# Minibinder contacts on a fumarylacetoacetate hydrolase family protein

A loop phenylalanine marked this site on the target, a fumarylacetoacetate hydrolase family protein from Actinomycetes. Near it lay a helix with a hydrophobic face and a strand whose backbone was open to pairing. None of the binders was made or assayed; all structures and binding outcomes were computed.

Target sequence: MARRRCPCGIEPSCTATAASKACGCAITCCSGRPIIWPASAGAVDWEAELGVVIGAAARHVPVDAALDVVAGYTVVNDVTVRDWQHRTREFLSGKTFEATTPVGPTLVTSDELPPGASGLEISCAVDGVVMQRSTTSDLLFSVAEIVSYISTITTLLPGDLIATGTPGGVGAGRTPEVWLRPGNELVTTVEGVGQLRNRCVKEEVTIGPASGSLTVGPG

Starting binder, 66 residues: QELPEEERVRPSDDLPGIELLRQYMLEDGTRVYEIMDEKGYVIEIFIHEDEQGNKFIILKRYKKSS

Structure prediction before any mutation:
Amino acid sequence: MARRRCPCGIEPSCTATAASKACGCAITCCSGRPIIWPASAGAVDWEAELGVVIGAAARHVPVDAALDVVAGYTVVNDVTVRDWQHRTREFLSGKTFEATTPVGPTLVTSDELPPGASGLEISCAVDGVVMQRSTTSDLLFSVAEIVSYISTITTLLPGDLIATGTPGGVGAGRTPEVWLRPGNELVTTVEGVGQLRNRCVKEEVTIGPASGSLTVGPG
Amino acid sequence: QELPEEERVRPSDDLPGIELLRQYMLEDGTRVYEIMDEKGYVIEIFIHEDEQGNKFIILKRYKKSS
């Protein structure tokens, strides 16, 4: 009887972010979409994460009420460019989020999962090699703690999406370090929630006479 | 860029166990809040708002003991 998809209707081969709008979420899926990063980036890393989708307005919510405002969960890979060691945060603008951060493919409602989506296997594989494998019960901050804390900084609204952090096994933590390269296939999985499958490419510049503007990446 | 007043968190002790290090806005309007927890981790919170007004919030932390 449990439905694993939000009203967006796209779970195994999500290509449409318009469907996530029906849930009031910020998800711009998905599986099958390439991950694109700047041509100058040399140290590109994976970060499998559980995504939390907010379902009710929340400000200053205590931890013991925080899960009540969650609509459901999704999969995120917070692909991270580690090259910039000088903390020049301007280079991490929204362009990086939208081009490098696959989200989806579906929203799984809270009632289909353990409280706070805890105790679920989370994994990341690069070209079929498992690089991260852990459990959401090992998150540094629980979903309730994260939601509560963020609600003290900003009003959370239905459709807001929070990426909750990644387990061990990122490329930067390996000896020797391992990075994503163009052509890699990234598979991000959260048990009971879903799976993202994305191919990595480096930034391309497309010049079109119709618009006179430049756009990064095949969409 | 300086955050609008209503979006600022005051640097203060009223965030228990948390020290606000920096807060600012990127050119695309993304809000950034850098905090240090009581264990010395630096946590960056990025709040990006899409064209429909939905927020995408990313937490990044560093294993930094200070």

Each mutant was built from, and compared with, the best design up to that point, called the reference. All mutations were in the binder.

## The binder's sheet and its paired edge

Carrying R22W, the binder was predicted to bind like the reference. Neither arginine nor tryptophan made a lasting target contact from this position on strand 1, so the large ring probably had nothing to bury against. The starting design remained the reference.

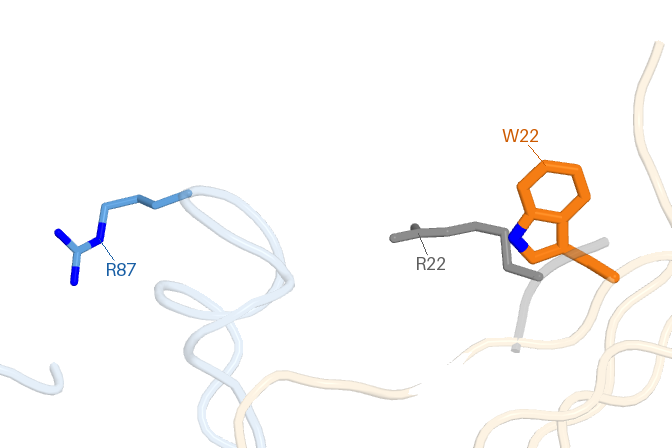
R22W is shown near target R87, with the old side chain gray, the new one orange and the target residue blue. Only one of the repeated predictions is pictured each time, with dashes for its possible hydrogen bonds; only those that persist from model to model count as bonds in the text.

With N54E, K55P and F56N, computed binding came out far weaker. Originally, N54 had hydrogen-bonded to the backbone of target C25, K55 had formed a salt bridge with target D160 and paired with the backbone of target L161, and F56 had rested on target T101 and L161. The mutant could not be placed reliably, leaving its contacts unknown. Disruption of strand 4 seemed likely, although this set could not separate the three effects.

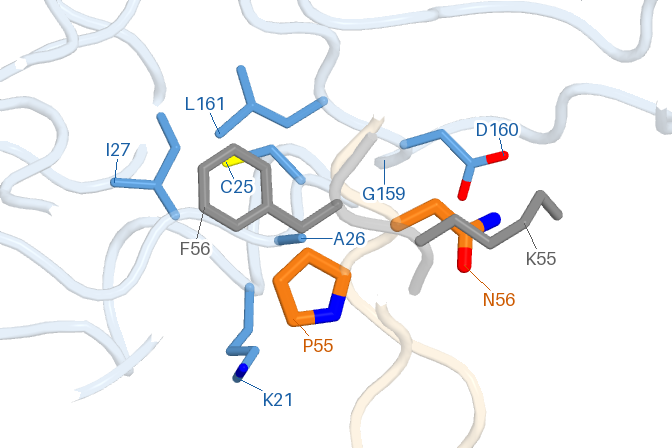
K55P and F56N are shown with the mutant laid onto the earlier design's pose, near target C25, D160 and L161.

The predicted effect of H48R was that binding got neither stronger nor weaker. Histidine on strand 3 had leaned on target F97, while arginine found no steady partner. The binder shifted and its E44 lost a salt bridge to target R89, suggesting that neither contact was essential.

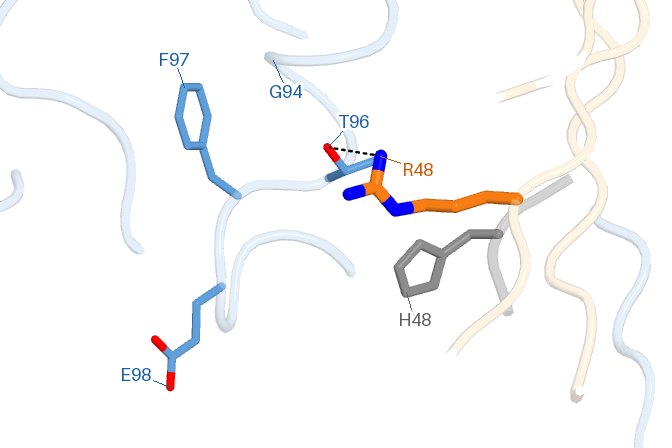
H48R is shown with target G94, T96, F97 and E98.

## Around target F141 and the strand pairing

Carrying I43L, the binder was predicted to bind better, and this mutant became the reference. Both isomers lay against target F141 from strand 3, but binder L59 now also reached target I162 and T164. Leucine branches farther from the backbone than isoleucine, which may have let the neighboring strand settle more closely.

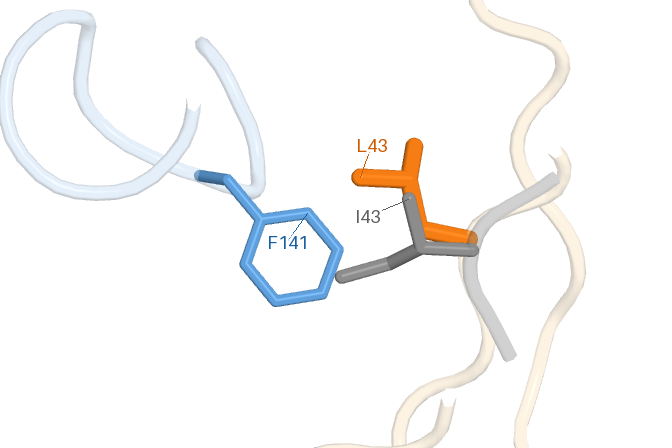
I43L is shown beside target F141, with the old binder laid onto the new pose.

With E27D, D37Y and I58L, modelled binding came out about equal to the reference, and the set was not kept. Shortening loop residue E27 exchanged a salt bridge to target R89 for a glancing contact with target E90. Y37 covered target L140 as well as F141, and position 58 moved from target F91 to D78. Binder Y41 lost target L140, and binder L59 lost target I162, so gains and losses may have cancelled.

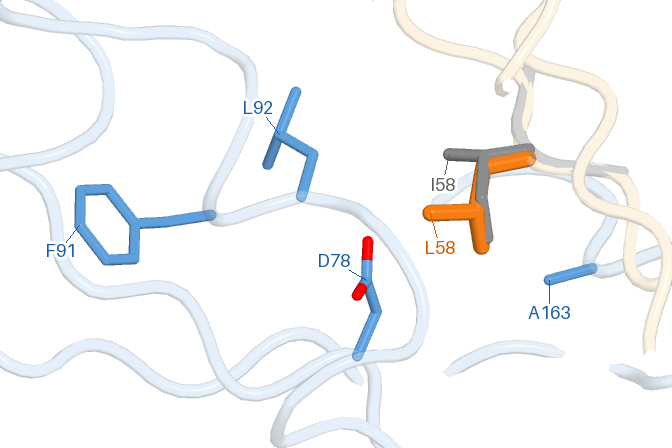
I58L is shown with target D78, F91, L92 and A163.

The computed effect of E27R, D28L and L59I was that binding got much weaker. The two loop positions lost their contacts with target R89 and S93, and E27R put a positive charge where an acid had paired with arginine. I59 preserved the contacts of leucine, but the binder shifted, pulling its V9 and I18 off target I153 and Y149. No single mutation could be blamed.

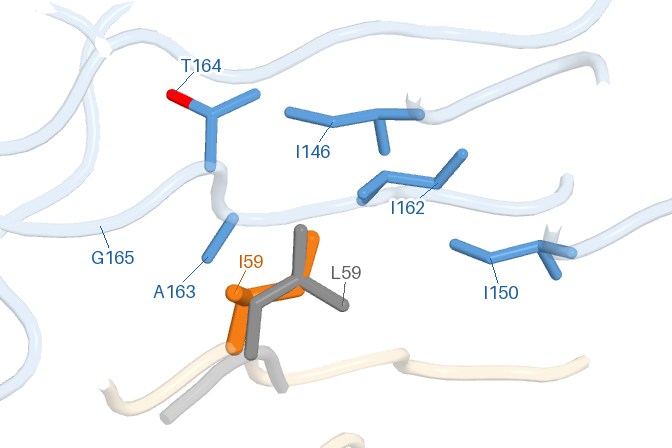
L59I is shown with target I146, I150, I162 and T164.

Carrying G17I, L26N and R61L, the binder was expected to bind worse than the reference. I17 reached target Y149, which glycine had not, and L61 added target F141 to the existing L140 contact. Position 26 only grazed the target before and after, while binder L59 lost target I162. With more hydrophobic contact gained than lost, the contacts did not readily explain the decline.

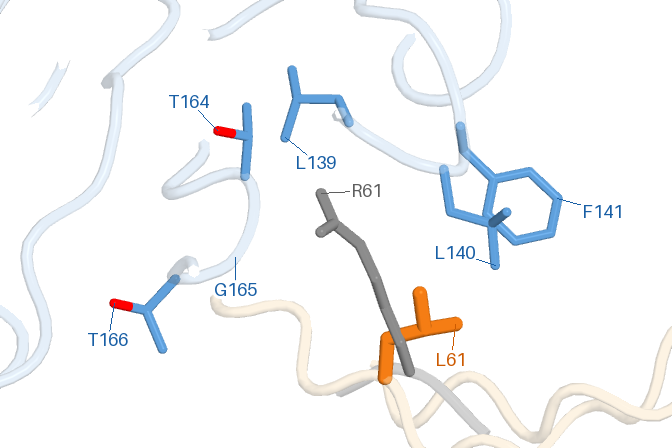
R61L is shown with target L140, F141 and T164.

With L43W, I45Y and R61L, predicted binding came out weaker. W43 extended beyond target F141 to I146 and Y149, Y45 beyond target I150 to I153, and L61 again reached target F141. However, binder L59 lost target I162 and T164. The bulky rings on strand 3 may have propped strand 4 away from the target.

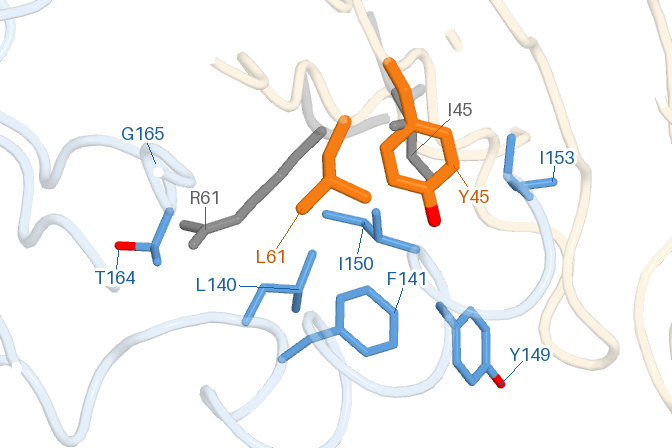
R61L and I45Y are shown with target L140, F141, I150 and I153.

The predicted effect of K55P alone was that binding got far weaker. Lysine had touched target T154, made a salt bridge with target D160, and hydrogen-bonded with target T155, D160 and L161. Proline kept only packing against target D160. It has neither a charge nor a backbone NH and fits poorly in a paired strand, which could also account for much of the loss in the earlier set containing K55P.

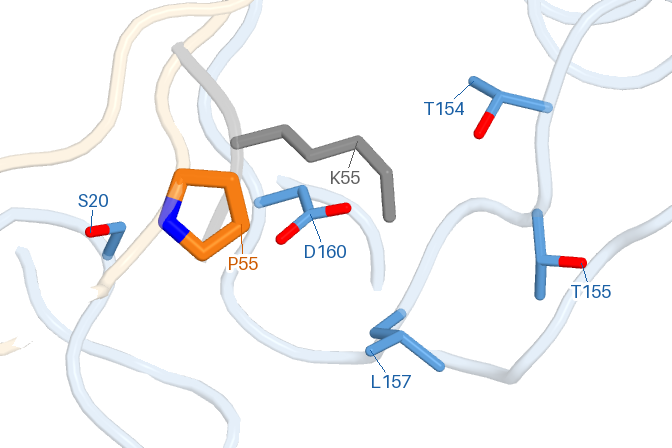
K55P is shown with target T154, T155 and D160.

Carrying G17V, F46Y and L59F, the binder was predicted to bind like the reference, which stayed unchanged. V17 brushed target Y149, and Y46 held target L92 more loosely than phenylalanine had. F59 traded target I162 and T164 for F141 and I150, keeping target I146 and the backbone bond to target A163. Position 59 appeared to tolerate a larger hydrophobic group, at least in this combination.

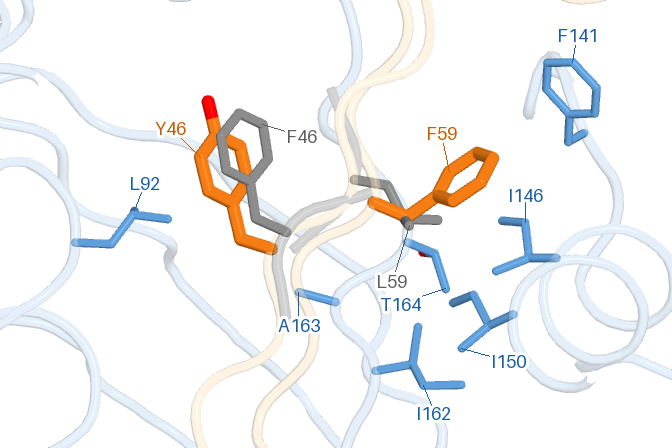
L59F and F46Y are shown with target L92, F141, I146 and I150.

With E7D, I45Y and K60R, computed binding came out weaker. D7 gave up a marginal contact with target T154, and R60 formed a salt bridge with target D78 in place of lysine's bridge to target E47. Y45 again reached target I153, the binder shifted, and its L59 lost target I162 and T164. Both mutants containing I45Y shared that loss, hinting at crowding by tyrosine, although it was never tried alone.

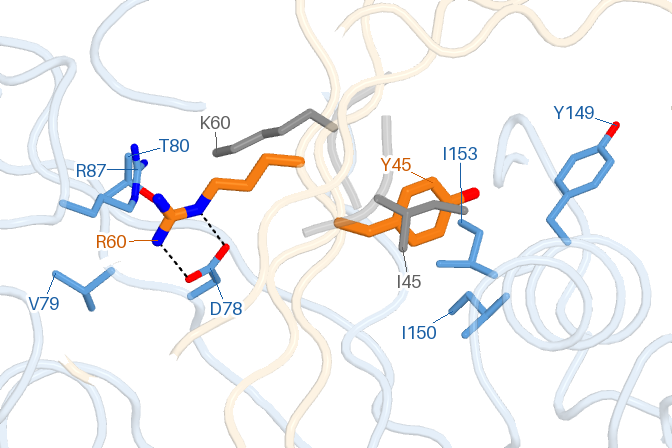
K60R and I45Y are shown with target D78, T80, I150 and I153.

## The target's loops and helix face

The predicted effect of R61Q was that binding got stronger, and the mutation was carried forward. Arginine on strand 4 had simply rested on target L140. Glutamine packed against target L140 and F141 and hydrogen-bonded to the backbones of both, as well as that of target T164. Its shorter side chain ends in an amide that both donates and accepts hydrogen bonds, which probably suited these loops.

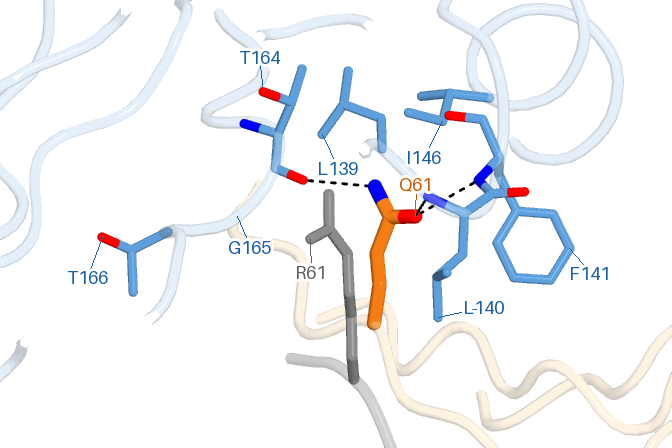
R61Q is shown with target L140, F141 and T164.

Carrying D14F, L15P and Y41N, the binder was predicted to bind better, and all three mutations entered the reference. F14 gave up aspartate's hydrogen bond to target H60 but covered target I153 as well as T152. P15 kept target Y149 and released T152, while N41 retained tyrosine's contacts with target L140 and F141. Burying a ring against the helix may have helped, though no mutation was isolated. The gain came despite binder D28 approaching the like-charged target E90.

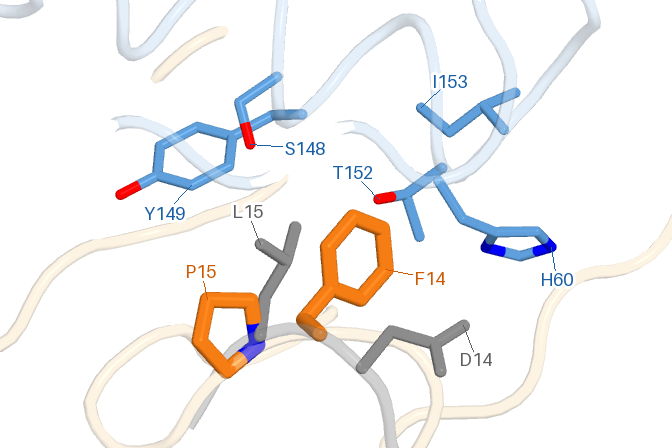
D14F and L15P are shown with target H60, Y149, T152 and I153.

## The flank around target F91

With H48T, modelled binding came out about equal to the reference, so histidine stayed. It had been lying against target L92, whereas the smaller threonine only skimmed target S93. Binder L59 gained packing against target A163 and binder D28 moved clear of target E90, perhaps offsetting the loss. As with H48R, position 48 seemed permissive.

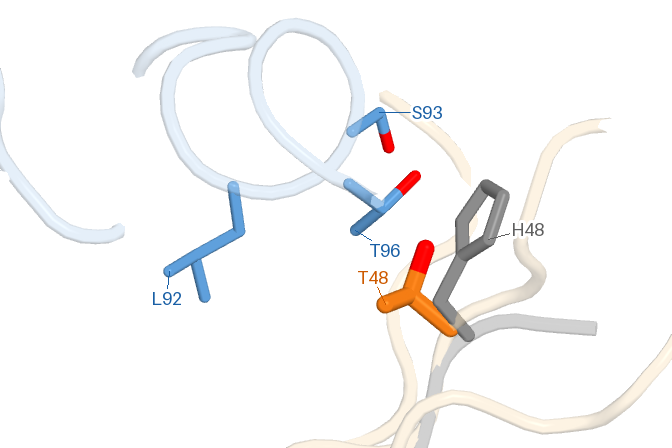
H48T is shown with target L92, S93 and T96.

The expected effect of L26F, V42L and K63G was that binding got neither stronger nor weaker, and they were not retained. F26 spread from target F91 onto R89 and E90, while positions 42 and 63 remained at the fringe of target F141 and L140, respectively. Binder Q61 lost its packing against target L140. The wider contact on this charged flank brought no evident net benefit.

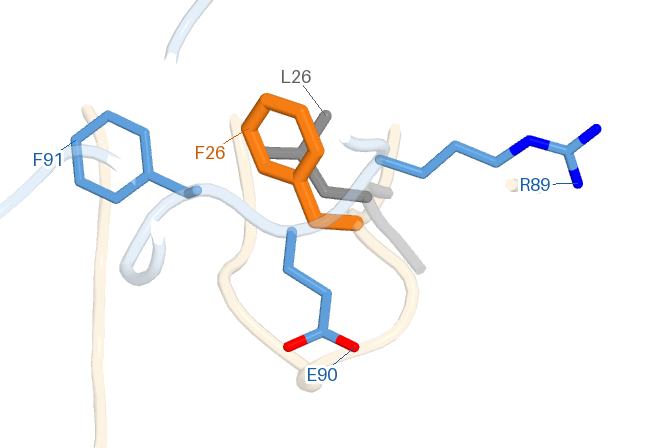
L26F is shown with target R89, E90 and F91.

## The hydrophobic center

Carrying V9Y, N54F and L59D, the binder was expected to bind worse. Y9 lost valine's contact with target I153, and F54 settled on target G159 where asparagine had grazed target D160. D59 made backbone bonds to target A163 and G165 but no longer touched target I146 or I162. A carboxylate among those nonpolar side chains was a plausible cost, as was the contact lost at position 9.

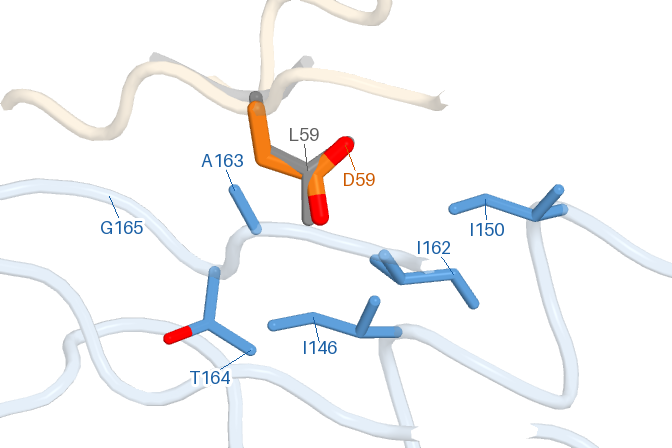
L59D is shown with target I146, I162, A163 and G165.

With Y33A, L43F and K60R, predicted binding came out far weaker. A33 still met target I153, though with a much smaller side chain, and F43 added target L140 to F141. R60 lost lysine's contact with target F91. The binder shifted, and its L26, N41 and L59 lost target F91, F141 and I162, respectively. Removing bulk on strand 2 while adding it on strand 3 may have unseated the sheet, but K60R could also have contributed.

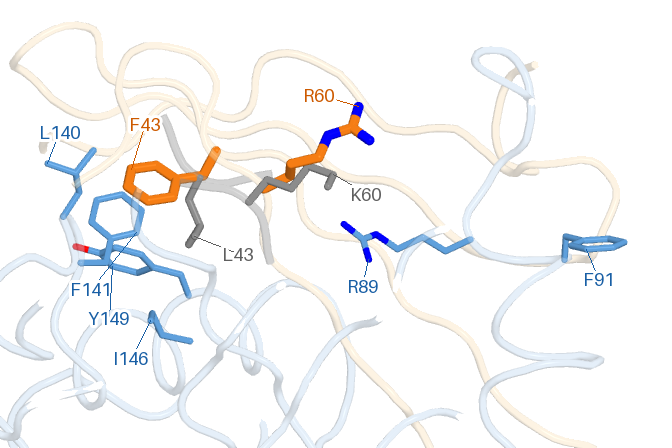
K60R and L43F are shown with target F91, L140 and F141.

## The whole interface

The best design combined I43L, R61Q, D14F, L15P and Y41N. It was predicted to bind far better than the start, with a confidently modelled interface.

Final sequence: QELPEEERVRPSDFPPGIELLRQYMLEDGTRVYEIMDEKGNVLEIFIHEDEQGNKFIILKQYKKSS

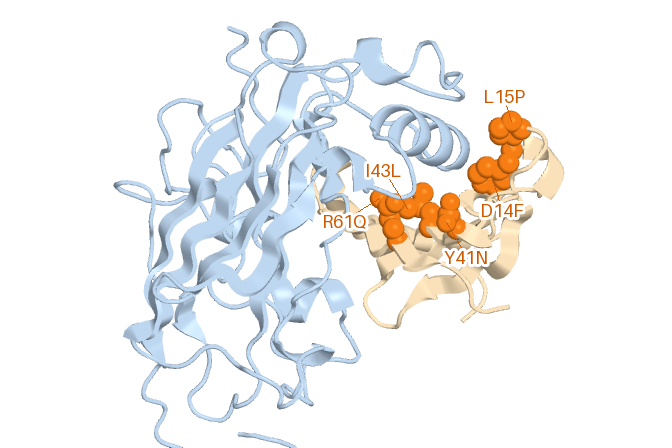
The final complex is shown with the target pale blue, the binder pale orange and the side chains that differ from the start as orange spheres.

The predictions favored a binder whose strand 4 paired with target L161 and A163 through positions 55, 57 and 59. Along that strand they favored lysine at 55 for target D160, hydrophobic side chains at 56, 57 and 59, and glutamine at 61 for the backbone around target F141. Beside it, medium aliphatic residues, L43 and I45, suited target F141 and I150, while binder V9, F14, P15, I18, Y33 and I35 covered the target helix from Y149 to I153. Binder positions 22 and 48 tolerated the changes tried.

The clearest thing to avoid was proline at 55. On the less direct evidence of combined mutations, the predictions also disfavored a charge at 59, aromatic bulk at 43 or 45, alanine at 33, and arginine at 27 or 60.